# Substitutions in a minibinder against a DUF2853 family protein

The starting design is a helical minibinder of 94 residues that rests its second and third helices, and the loop between them, against a DUF2853 family protein from Hyphomicrobiales. All structures and binding outcomes described here are computed predictions, not measurements.

Target sequence: MSYPTYDLEKCLADIERFDSHPDRGAVERLTHYLLPTIQNHDAQFVATSEEQEVTYVEEKWAQDRLGASASAAHEAVAHVARQMKDTHNKSRITFYYLVAKKLGKLGAIPG

Starting design: SEEKEEKLKELKKKFKEFMKKVEERKKGGDEKDKEFLEFMINIAQYFKDNFDIYNSEDFEFILKKKARKNPNNADIYQEFVKLKKEFEEVKELQ

Folding the sequences together gives this model.
Amino acid sequence: MSYPTYDLEKCLADIERFDSHPDRGAVERLTHYLLPTIQNHDAQFVATSEEQEVTYVEEKWAQDRLGASASAAHEAVAHVARQMKDTHNKSRITFYYLVAKKLGKLGAIPG
Amino acid sequence: SEEKEEKLKELKKKFKEFMKKVEERKKGGDEKDKEFLEFMINIAQYFKDNFDIYNSEDFEFILKKKARKNPNNADIYQEFVKLKKEFEEVKELQ
Repeated sequence: MSYPTYDLEKCLADIERFDSHPDRGAVERLTHYLLPTIQNHDAQFVATSEEQEVTYVEEKWAQDRLGASASAAHEAVAHVARQMKDTHNKSRITFYYLVAKKLGKLGAIPG
Repeated sequence: SEEKEEKLKELKKKFKEFMKKVEERKKGGDEKDKEFLEFMINIAQYFKDNFDIYNSEDFEFILKKKARKNPNNADIYQEFVKLKKEFEEVKELQ
């Protein structure tokens, strides 16, 4: 029985819009880590206009998983939200990758 | 260990049975219910097939929000919560 699939090359292409040399290994781990989440269409995106979603990324991704301080997590998430300001549908994979990159934590991405 | 392997086999069967139950429930639901139940099926399939590597809580955040808007399927949601707890317990076995 096959899983629902993800398209690693499509993920890399989206990330390349913001990072000219994406860390392929980090992206691969991240897509694996988020695979059950992205099975739902709404969950494929981060709604940066919703405070609860922004707070979740700061607390659970940046702080708990990546080990950042609360202030570094807040600054990184705010930075990436601005970096992606012209992208209406902000891919959760791309958003999480760029937060990890901003924090210097691509190596800490689980998966 | 043989104990962990046997418990994983039993748990995989429980996820398969859960998925069948949810597929039957999905046949009778409206579009919002179907989306929620489909998400449950996909998550259950992931757990069934990836016992060694799942460690994300992100789906739980989203799933819980959707479950609150789907009270007619609260029983299915609670059954999944129990299965996930069993998964975590088995994962911690040596």

Residues belong to the binder unless labelled as the target's. On helix 2, Phe39 lies against target Gln39 and Asn40, and Tyr46 against target Leu35 and Pro36. In the loop, Ser56 meets target Tyr33. On helix 3, Asp58 hydrogen bonds to target Tyr96, Phe59 covers target Pro36 and Thr37, and Phe61 rests on target Tyr56. Lys65 and Lys66 form salt bridges with target Glu53 and Asp42, respectively.

## p.Asn42Val + p.Phe61Asn

With p.Asn42Val + p.Phe61Asn, the modelled interaction gets weaker. Originally, Asn42 touches target Gln39 and Phe61 touches target Tyr56. The candidate cannot be placed reliably on the target, so its contacts are unknown. Losing the aromatic ring is a plausible cause, but the two effects cannot be separated. The starting design remains the current lead.

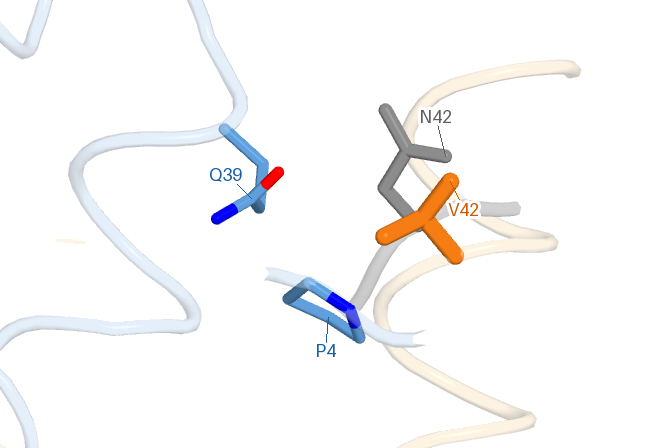
The p.Asn42Val site, with the old side chain in gray, the new one in orange, and target Pro4 and Gln39 in blue. Dashes in these pictures mark polar contacts in a single prediction; some don't hold up in repeat predictions, and the text doesn't count them.

## p.Glu35Asp

The substitution p.Glu35Asp makes the modelled interaction much stronger, and this candidate becomes the current lead. Glu35, on helix 2, sits near the like charge of target Asp42. Aspartate, one methylene shorter, still has that neighbour but also hydrogen bonds to target Asn40. Elsewhere, Phe39 gains contact with target Thr37, while Asn50 leaves target Tyr3. The benefit may come from how the shorter side chain lets the helix settle.

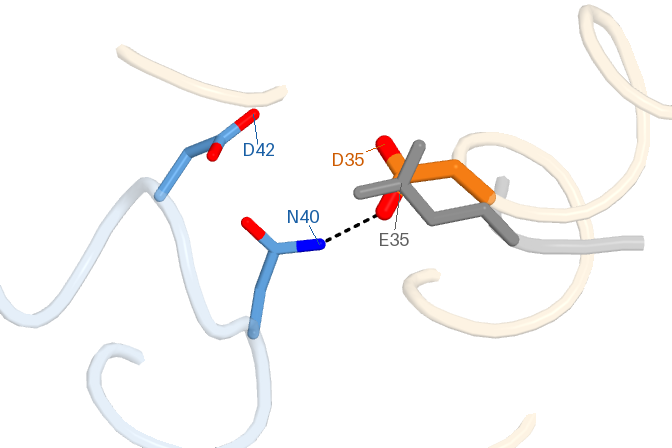
The p.Glu35Asp site beside target Asn40 and Asp42.

## p.Ala67Leu

The modelled interaction strengthens with p.Ala67Leu, which is carried forward. Neither residue at this helix 3 position keeps a contact with the target. Its neighbours, however, gain hydrogen bonds: Lys66 to target Asn40 and Arg68 to target Gln52. Leucine may act indirectly by adjusting how the helix sits.

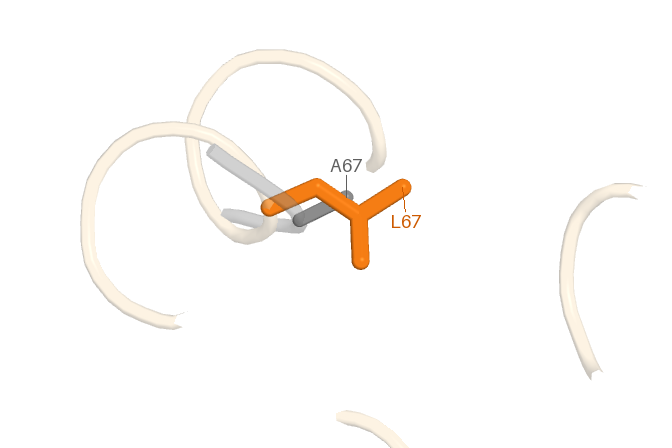
The p.Ala67Leu site, with no target residue near enough to show.

## p.Glu38Val

Introducing p.Glu38Val leaves the modelled interaction about the same. Neither side chain at this helix 2 position engages the target steadily, which fits the tolerance for losing a charge. The current lead keeps glutamate.

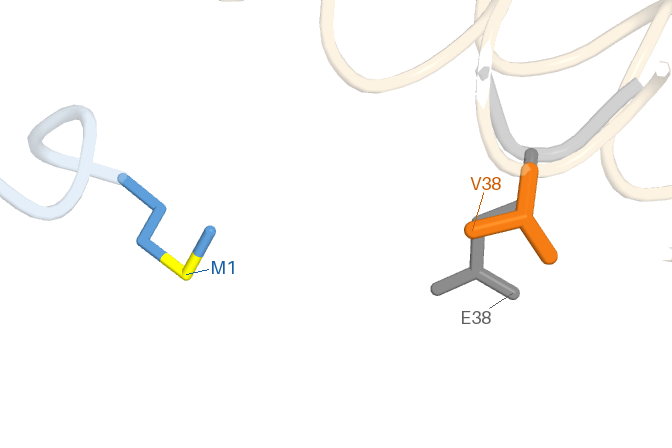
The p.Glu38Val site with target Met1.

## p.Glu57Asp

After p.Glu57Asp, the modelled interaction is essentially unchanged, and the substitution is not kept. Both acidic residues only graze target Tyr56 from the loop, so side chain length appears to matter little here.

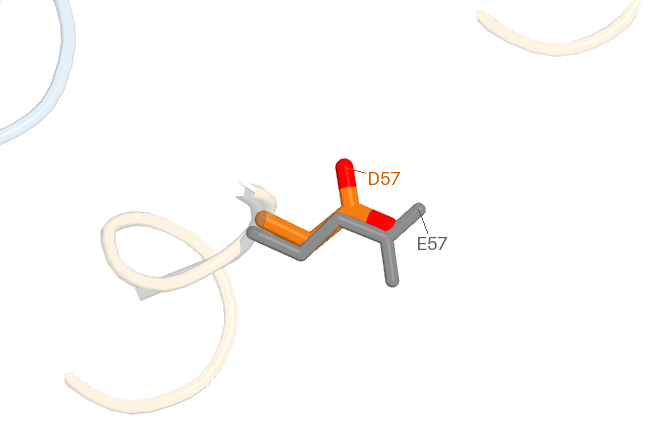
The p.Glu57Asp site, with no target residue within drawing range.

## p.Asp35Glu + p.Ile41Val + p.Ser56Asn + p.Arg68Asn

Combining p.Asp35Glu + p.Ile41Val + p.Ser56Asn + p.Arg68Asn weakens the modelled interaction, so the current lead stands. Val41 loses a faint contact with target Met1, and Asn68 loses the hydrogen bond to target Gln52. Asn56 still contacts target Tyr33, but their backbones no longer bond to each other.

Glu35 reverses an earlier gain and is a reasonable suspect. Here it keeps the hydrogen bond to target Asn40, so that bond alone may not explain aspartate's advantage. Any of the four substitutions could contribute.

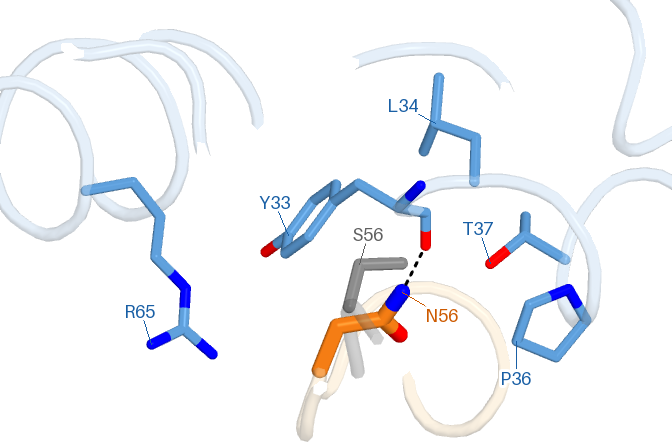
The p.Ser56Asn site with target Tyr33, Leu34, Pro36, Thr37 and Arg65.

## p.Asn42Lys + p.Ser56Gly

The pair p.Asn42Lys + p.Ser56Gly gives a stronger modelled interaction, and both enter the current lead. Lys42 preserves the packing against target Gln39 and adds a hydrogen bond to its backbone. Gly56 gives up serine's side chain contacts with target Tyr33 while retaining the bond between backbones. Lysine's reach may help, as may glycine's freedom to adopt unusual loop angles, but neither is tested alone.

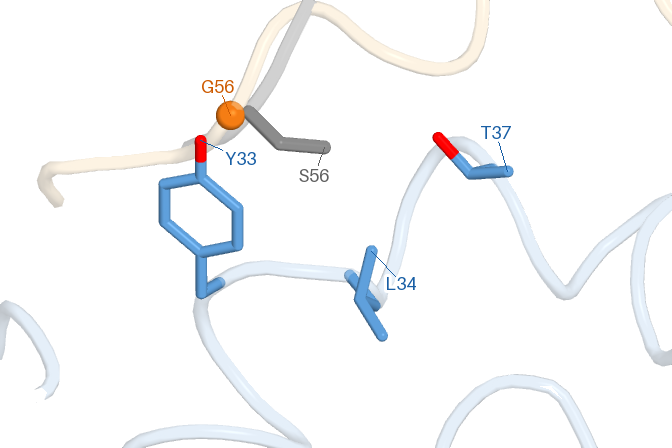
The p.Ser56Gly site with target Tyr33, Leu34 and Thr37.

## p.Tyr54Asn + p.Ile62Gln

The modelled interaction holds roughly level with p.Tyr54Asn + p.Ile62Gln, and neither is adopted. In the loop, Tyr54 lies against target Tyr33 and Pro110, which the smaller asparagine only brushes. On helix 3, Gln62 keeps isoleucine's contact with target Ala43 and adds a hydrogen bond to target Glu53. The loss and gain may cancel, or both may be minor.

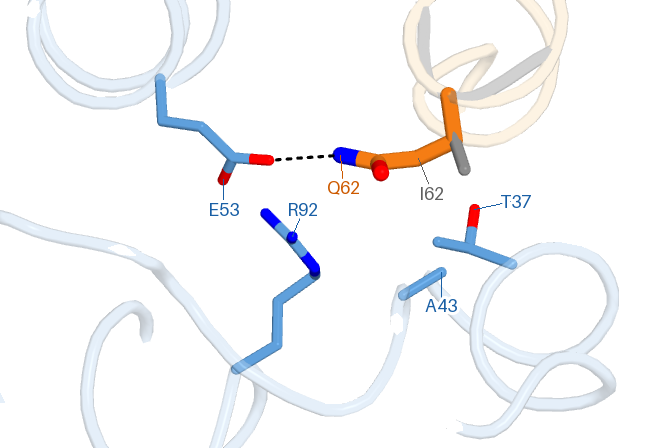
The p.Ile62Gln site with target Thr37, Ala43, Glu53 and Arg92.

## p.Phe61Lys

With p.Phe61Lys, the modelled interaction becomes much weaker. In the current lead, Phe61 spreads across target Gln52, Glu53 and Tyr56. Lysine still touches target Tyr56 and forms a salt bridge with target Glu53, but Lys65 loses its own bridge to that residue, and Arg68 loses its bond to target Gln52. The new charge pair thus seems merely to replace an existing one, at the cost of a broad aromatic surface. Phenylalanine stays.

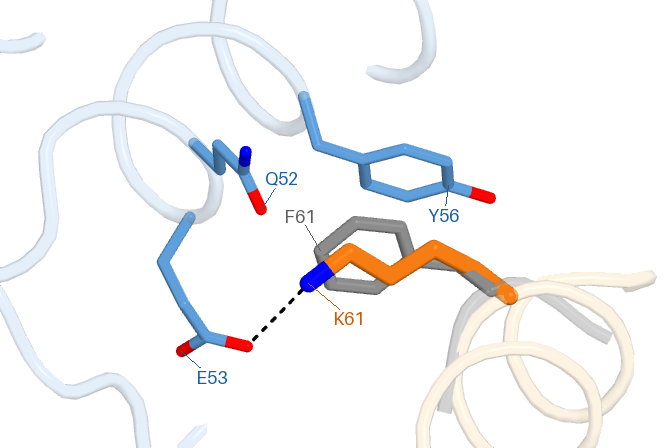
The p.Phe61Lys site with target Gln52, Glu53 and Tyr56.

## p.Asp49Glu + p.Ile62Arg

The candidate carrying p.Asp49Glu + p.Ile62Arg has a far weaker modelled interaction and is set aside. Glu49, on helix 2, loses aspartate's marginal contacts with target Ser2 and Tyr3. Arg62 still meets target Ala43 and pairs with target Glu53, but it also approaches the positive charge of target Arg92, while Phe61 loses contact with target Glu53. Since neutral glutamine appears tolerated at position 62, repulsion or crowding by arginine is a plausible cause, although Glu49 may contribute.

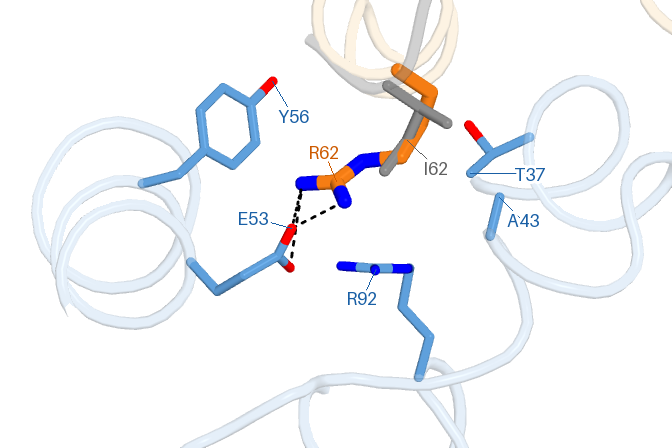
The p.Ile62Arg site with target Thr37, Ala43, Glu53, Tyr56 and Arg92.

## p.Glu31Pro + p.Phe39Tyr + p.Tyr46Leu + p.Asn55Phe

Together, p.Glu31Pro + p.Phe39Tyr + p.Tyr46Leu + p.Asn55Phe strengthen the modelled interaction, and all four join the current lead. Position 31 has no lasting target contact before or after. Tyr39 adds a hydrogen bond to the backbone of target Thr37, and both it and Leu46 gain contact with target Gln39. Leu46 also keeps the packing against target Leu35 and Pro36.

Phe55 replaces a polar side chain against target Pro36, which Ile43 and Phe47 now reach too. Asp35 is no longer close to target Asp42, while Lys42 loses its hydrogen bond and Asn50 loses a contact with target Tyr3. Better nonpolar enclosure of the target's proline could explain the gain, but no single substitution can be credited.

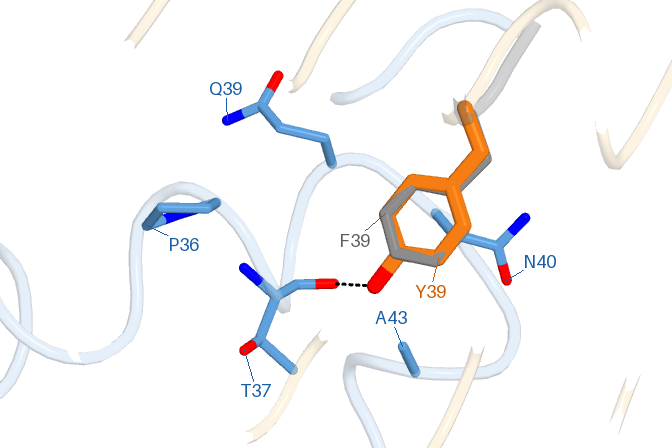
The p.Phe39Tyr site with target Pro36, Thr37, Gln39, Asn40 and Ala43.

## p.Asp35His + p.Phe59Thr

Under p.Asp35His + p.Phe59Thr, the modelled interaction weakens sharply, and the current lead is retained. His35 only skims target Asn40, losing aspartate's hydrogen bond. Thr59 stays against target Pro36 and Thr37 and adds hydrogen bonds to the latter.

The loop's contacts also shift. It gains backbone hydrogen bonds to target His32 and Tyr56, but Tyr54 leaves target Pro110, Phe55 leaves target Pro36, Gly56 loses its bond to target Tyr33, and Glu57 nears the like charge of target Asp64. The added hydrogen bonds apparently cannot make up for losing the aspartate, the aromatic ring, or both.

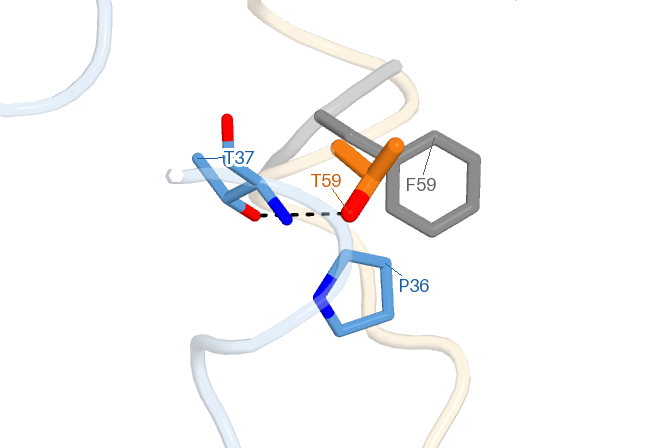
The p.Phe59Thr site with target Pro36 and Thr37.

## p.Lys42Asn + p.Tyr54Leu

The substitutions p.Lys42Asn + p.Tyr54Leu yield a weaker modelled interaction and are dropped. Asn42 touches target Gln39, as lysine does. Leu54 makes only glancing contact where tyrosine rests on target Tyr33 and Pro110, and Lys65 loses contact with target Gln52. The missing ring is the obvious change, yet the earlier candidate with Asn54 lacks it at no net cost, so reverting position 42 may matter as well.

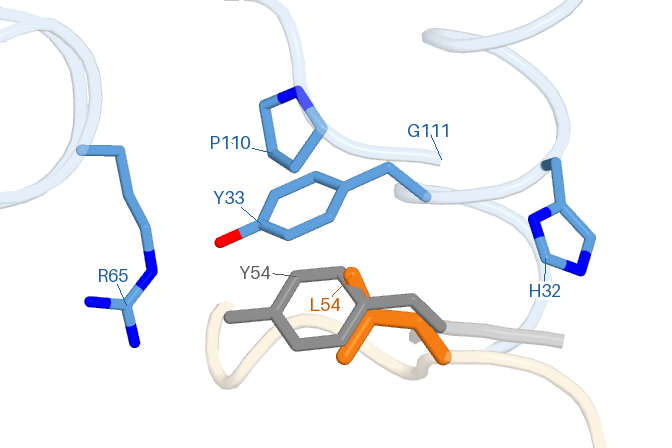
The p.Tyr54Leu site with target His32, Tyr33, Arg65, Pro110 and Gly111.

## p.Phe36Leu + p.Tyr39Trp + p.Gly56Ser + p.Lys66Leu

With p.Phe36Leu + p.Tyr39Trp + p.Gly56Ser + p.Lys66Leu, the modelled interaction gets far weaker, and none is kept. Leu36, on helix 2, gains contact with target Asn40, but that residue loses its hydrogen bonds from positions 35 and 66. Trp39 no longer engages target Thr37. In the loop, Ser56 lacks glycine's backbone bond to target Tyr33, and Tyr54 leaves target Pro110. With losses across both helices and the loop, the cause cannot be assigned to one site.

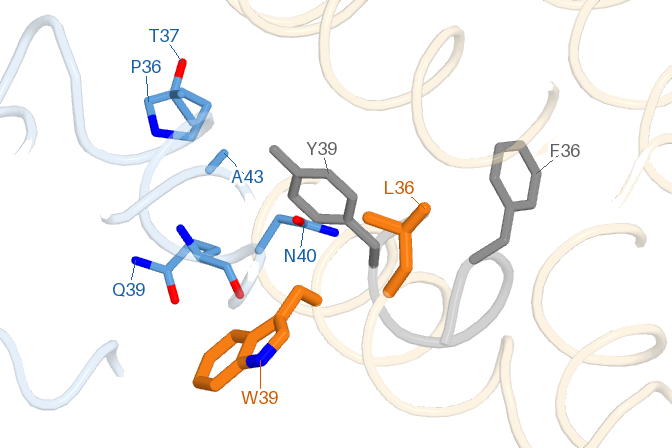
The p.Tyr39Trp + p.Phe36Leu sites with target Pro36, Thr37, Gln39, Asn40 and Ala43.

## p.Tyr39Phe

On its own, p.Tyr39Phe makes no appreciable difference to the modelled interaction, and the current lead keeps tyrosine. Removing the hydroxyl removes the hydrogen bond to the backbone of target Thr37, while the ring still covers target Thr37, Gln39 and Asn40. Packing therefore seems to be this residue's main contribution, and the earlier gain that included Tyr39 probably owes more to its companion substitutions.

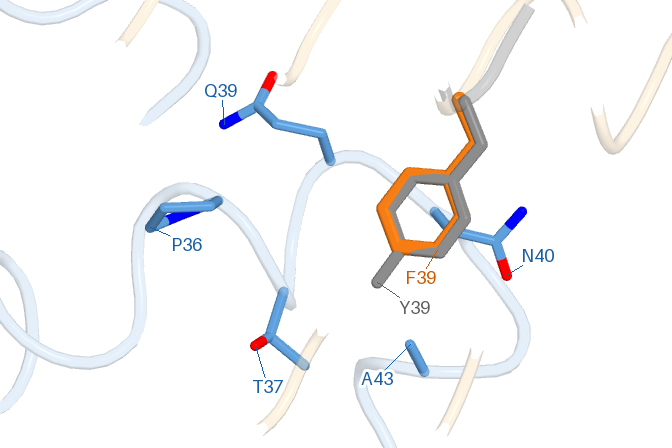
The p.Tyr39Phe site with target Pro36, Thr37, Gln39, Asn40 and Ala43.

## p.Tyr54Asn + p.Ile62Gln in a different background

Applied to the updated current lead, p.Tyr54Asn + p.Ile62Gln again leaves the modelled interaction about where it is. Asn54 trades tyrosine's packing for a light touch on target Tyr33, and Gln62 again meets target Ala43 and bonds to target Glu53. The pair appears neutral in both backgrounds and is not carried forward.

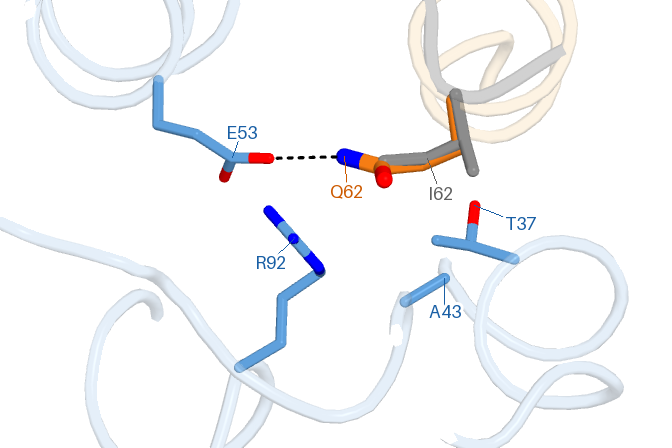
The p.Ile62Gln site among target Thr37, Ala43, Glu53 and Arg92.

## p.Gly29Ala + p.Phe36Leu + p.Tyr39Trp + p.Glu88Leu

For p.Gly29Ala + p.Phe36Leu + p.Tyr39Trp + p.Glu88Leu, the modelled interaction is about as strong as before, so the current lead stays. Positions 29 (in a loop), 36 and 88 (on helix 4) make no persistent target contact either way. Trp39 retains tyrosine's packing, reaches target Ala43, and bonds to the backbone of target Pro36 instead of target Thr37. Lys66 exchanges its bond to target Asn40 for a salt bridge with target Asp42, and Phe47 leaves target Pro36.

Because Leu36 and Trp39 are tolerated here, their earlier candidate probably suffers from Ser56, Leu66 or both, although the differing partners leave some doubt.

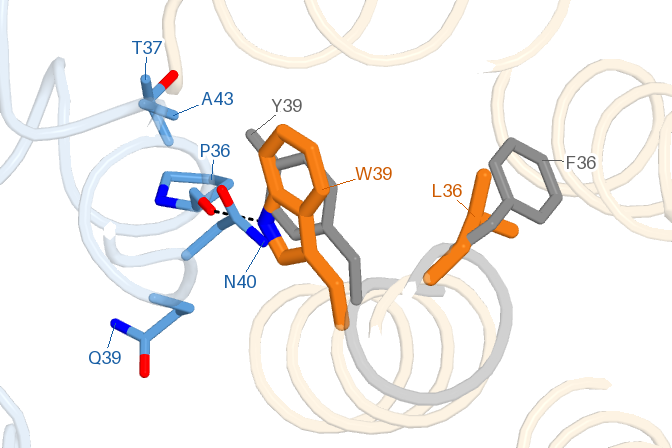
The p.Tyr39Trp + p.Phe36Leu sites near target Pro36, Thr37, Gln39, Asn40 and Ala43.

## The resulting design

The best design carries p.Glu31Pro + p.Glu35Asp + p.Phe39Tyr + p.Asn42Lys + p.Tyr46Leu + p.Asn55Phe + p.Ser56Gly + p.Ala67Leu. Its modelled interaction is much stronger than that of the starting design, and its interface is predicted with confidence.

Final sequence: SEEKEEKLKELKKKFKEFMKKVEERKKGGDPKDKDFLEYMIKIAQLFKDNFDIYFGEDFEFILKKKLRKNPNNADIYQEFVKLKKEFEEVKELQ

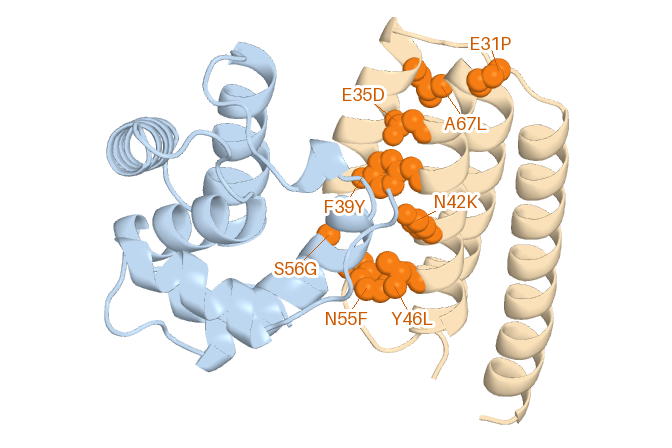
The whole final complex, with the target in pale blue, the binder in pale orange, and side chains that differ from the start as orange spheres.

## What this target wants from a binder

The predictions favor nonpolar side chains around target Pro36, supplied by Ile43, Leu46, Phe47, Phe55 and Phe59. They also favor phenylalanine at position 61, against target Tyr56. At position 39, phenylalanine serves about as well as tyrosine, and tryptophan can be accommodated.

Among polar residues, the clearest predicted preference is for aspartate at position 35, facing target Asn40. Lys42 and Gly56 are favored as a pair, with glycine's backbone bonded to target Tyr33. Along helix 3, Lys65 pairs with target Glu50 and Glu53, while Lys66 and Arg68 bond to target Asn40 and Gln52, respectively, perhaps aided by Leu67. Asp58 lies among target Leu34, Thr37, Tyr56 and Tyr96, though no candidate tests its importance.

The predictions disfavor lysine at position 61 and, on the less direct evidence of combined substitutions, arginine at 62, histidine at 35, threonine at 59, and changes that detach positions 56 and 66. An added salt bridge or hydrogen bond is no assurance of a stronger modelled interaction when it comes at the expense of existing packing.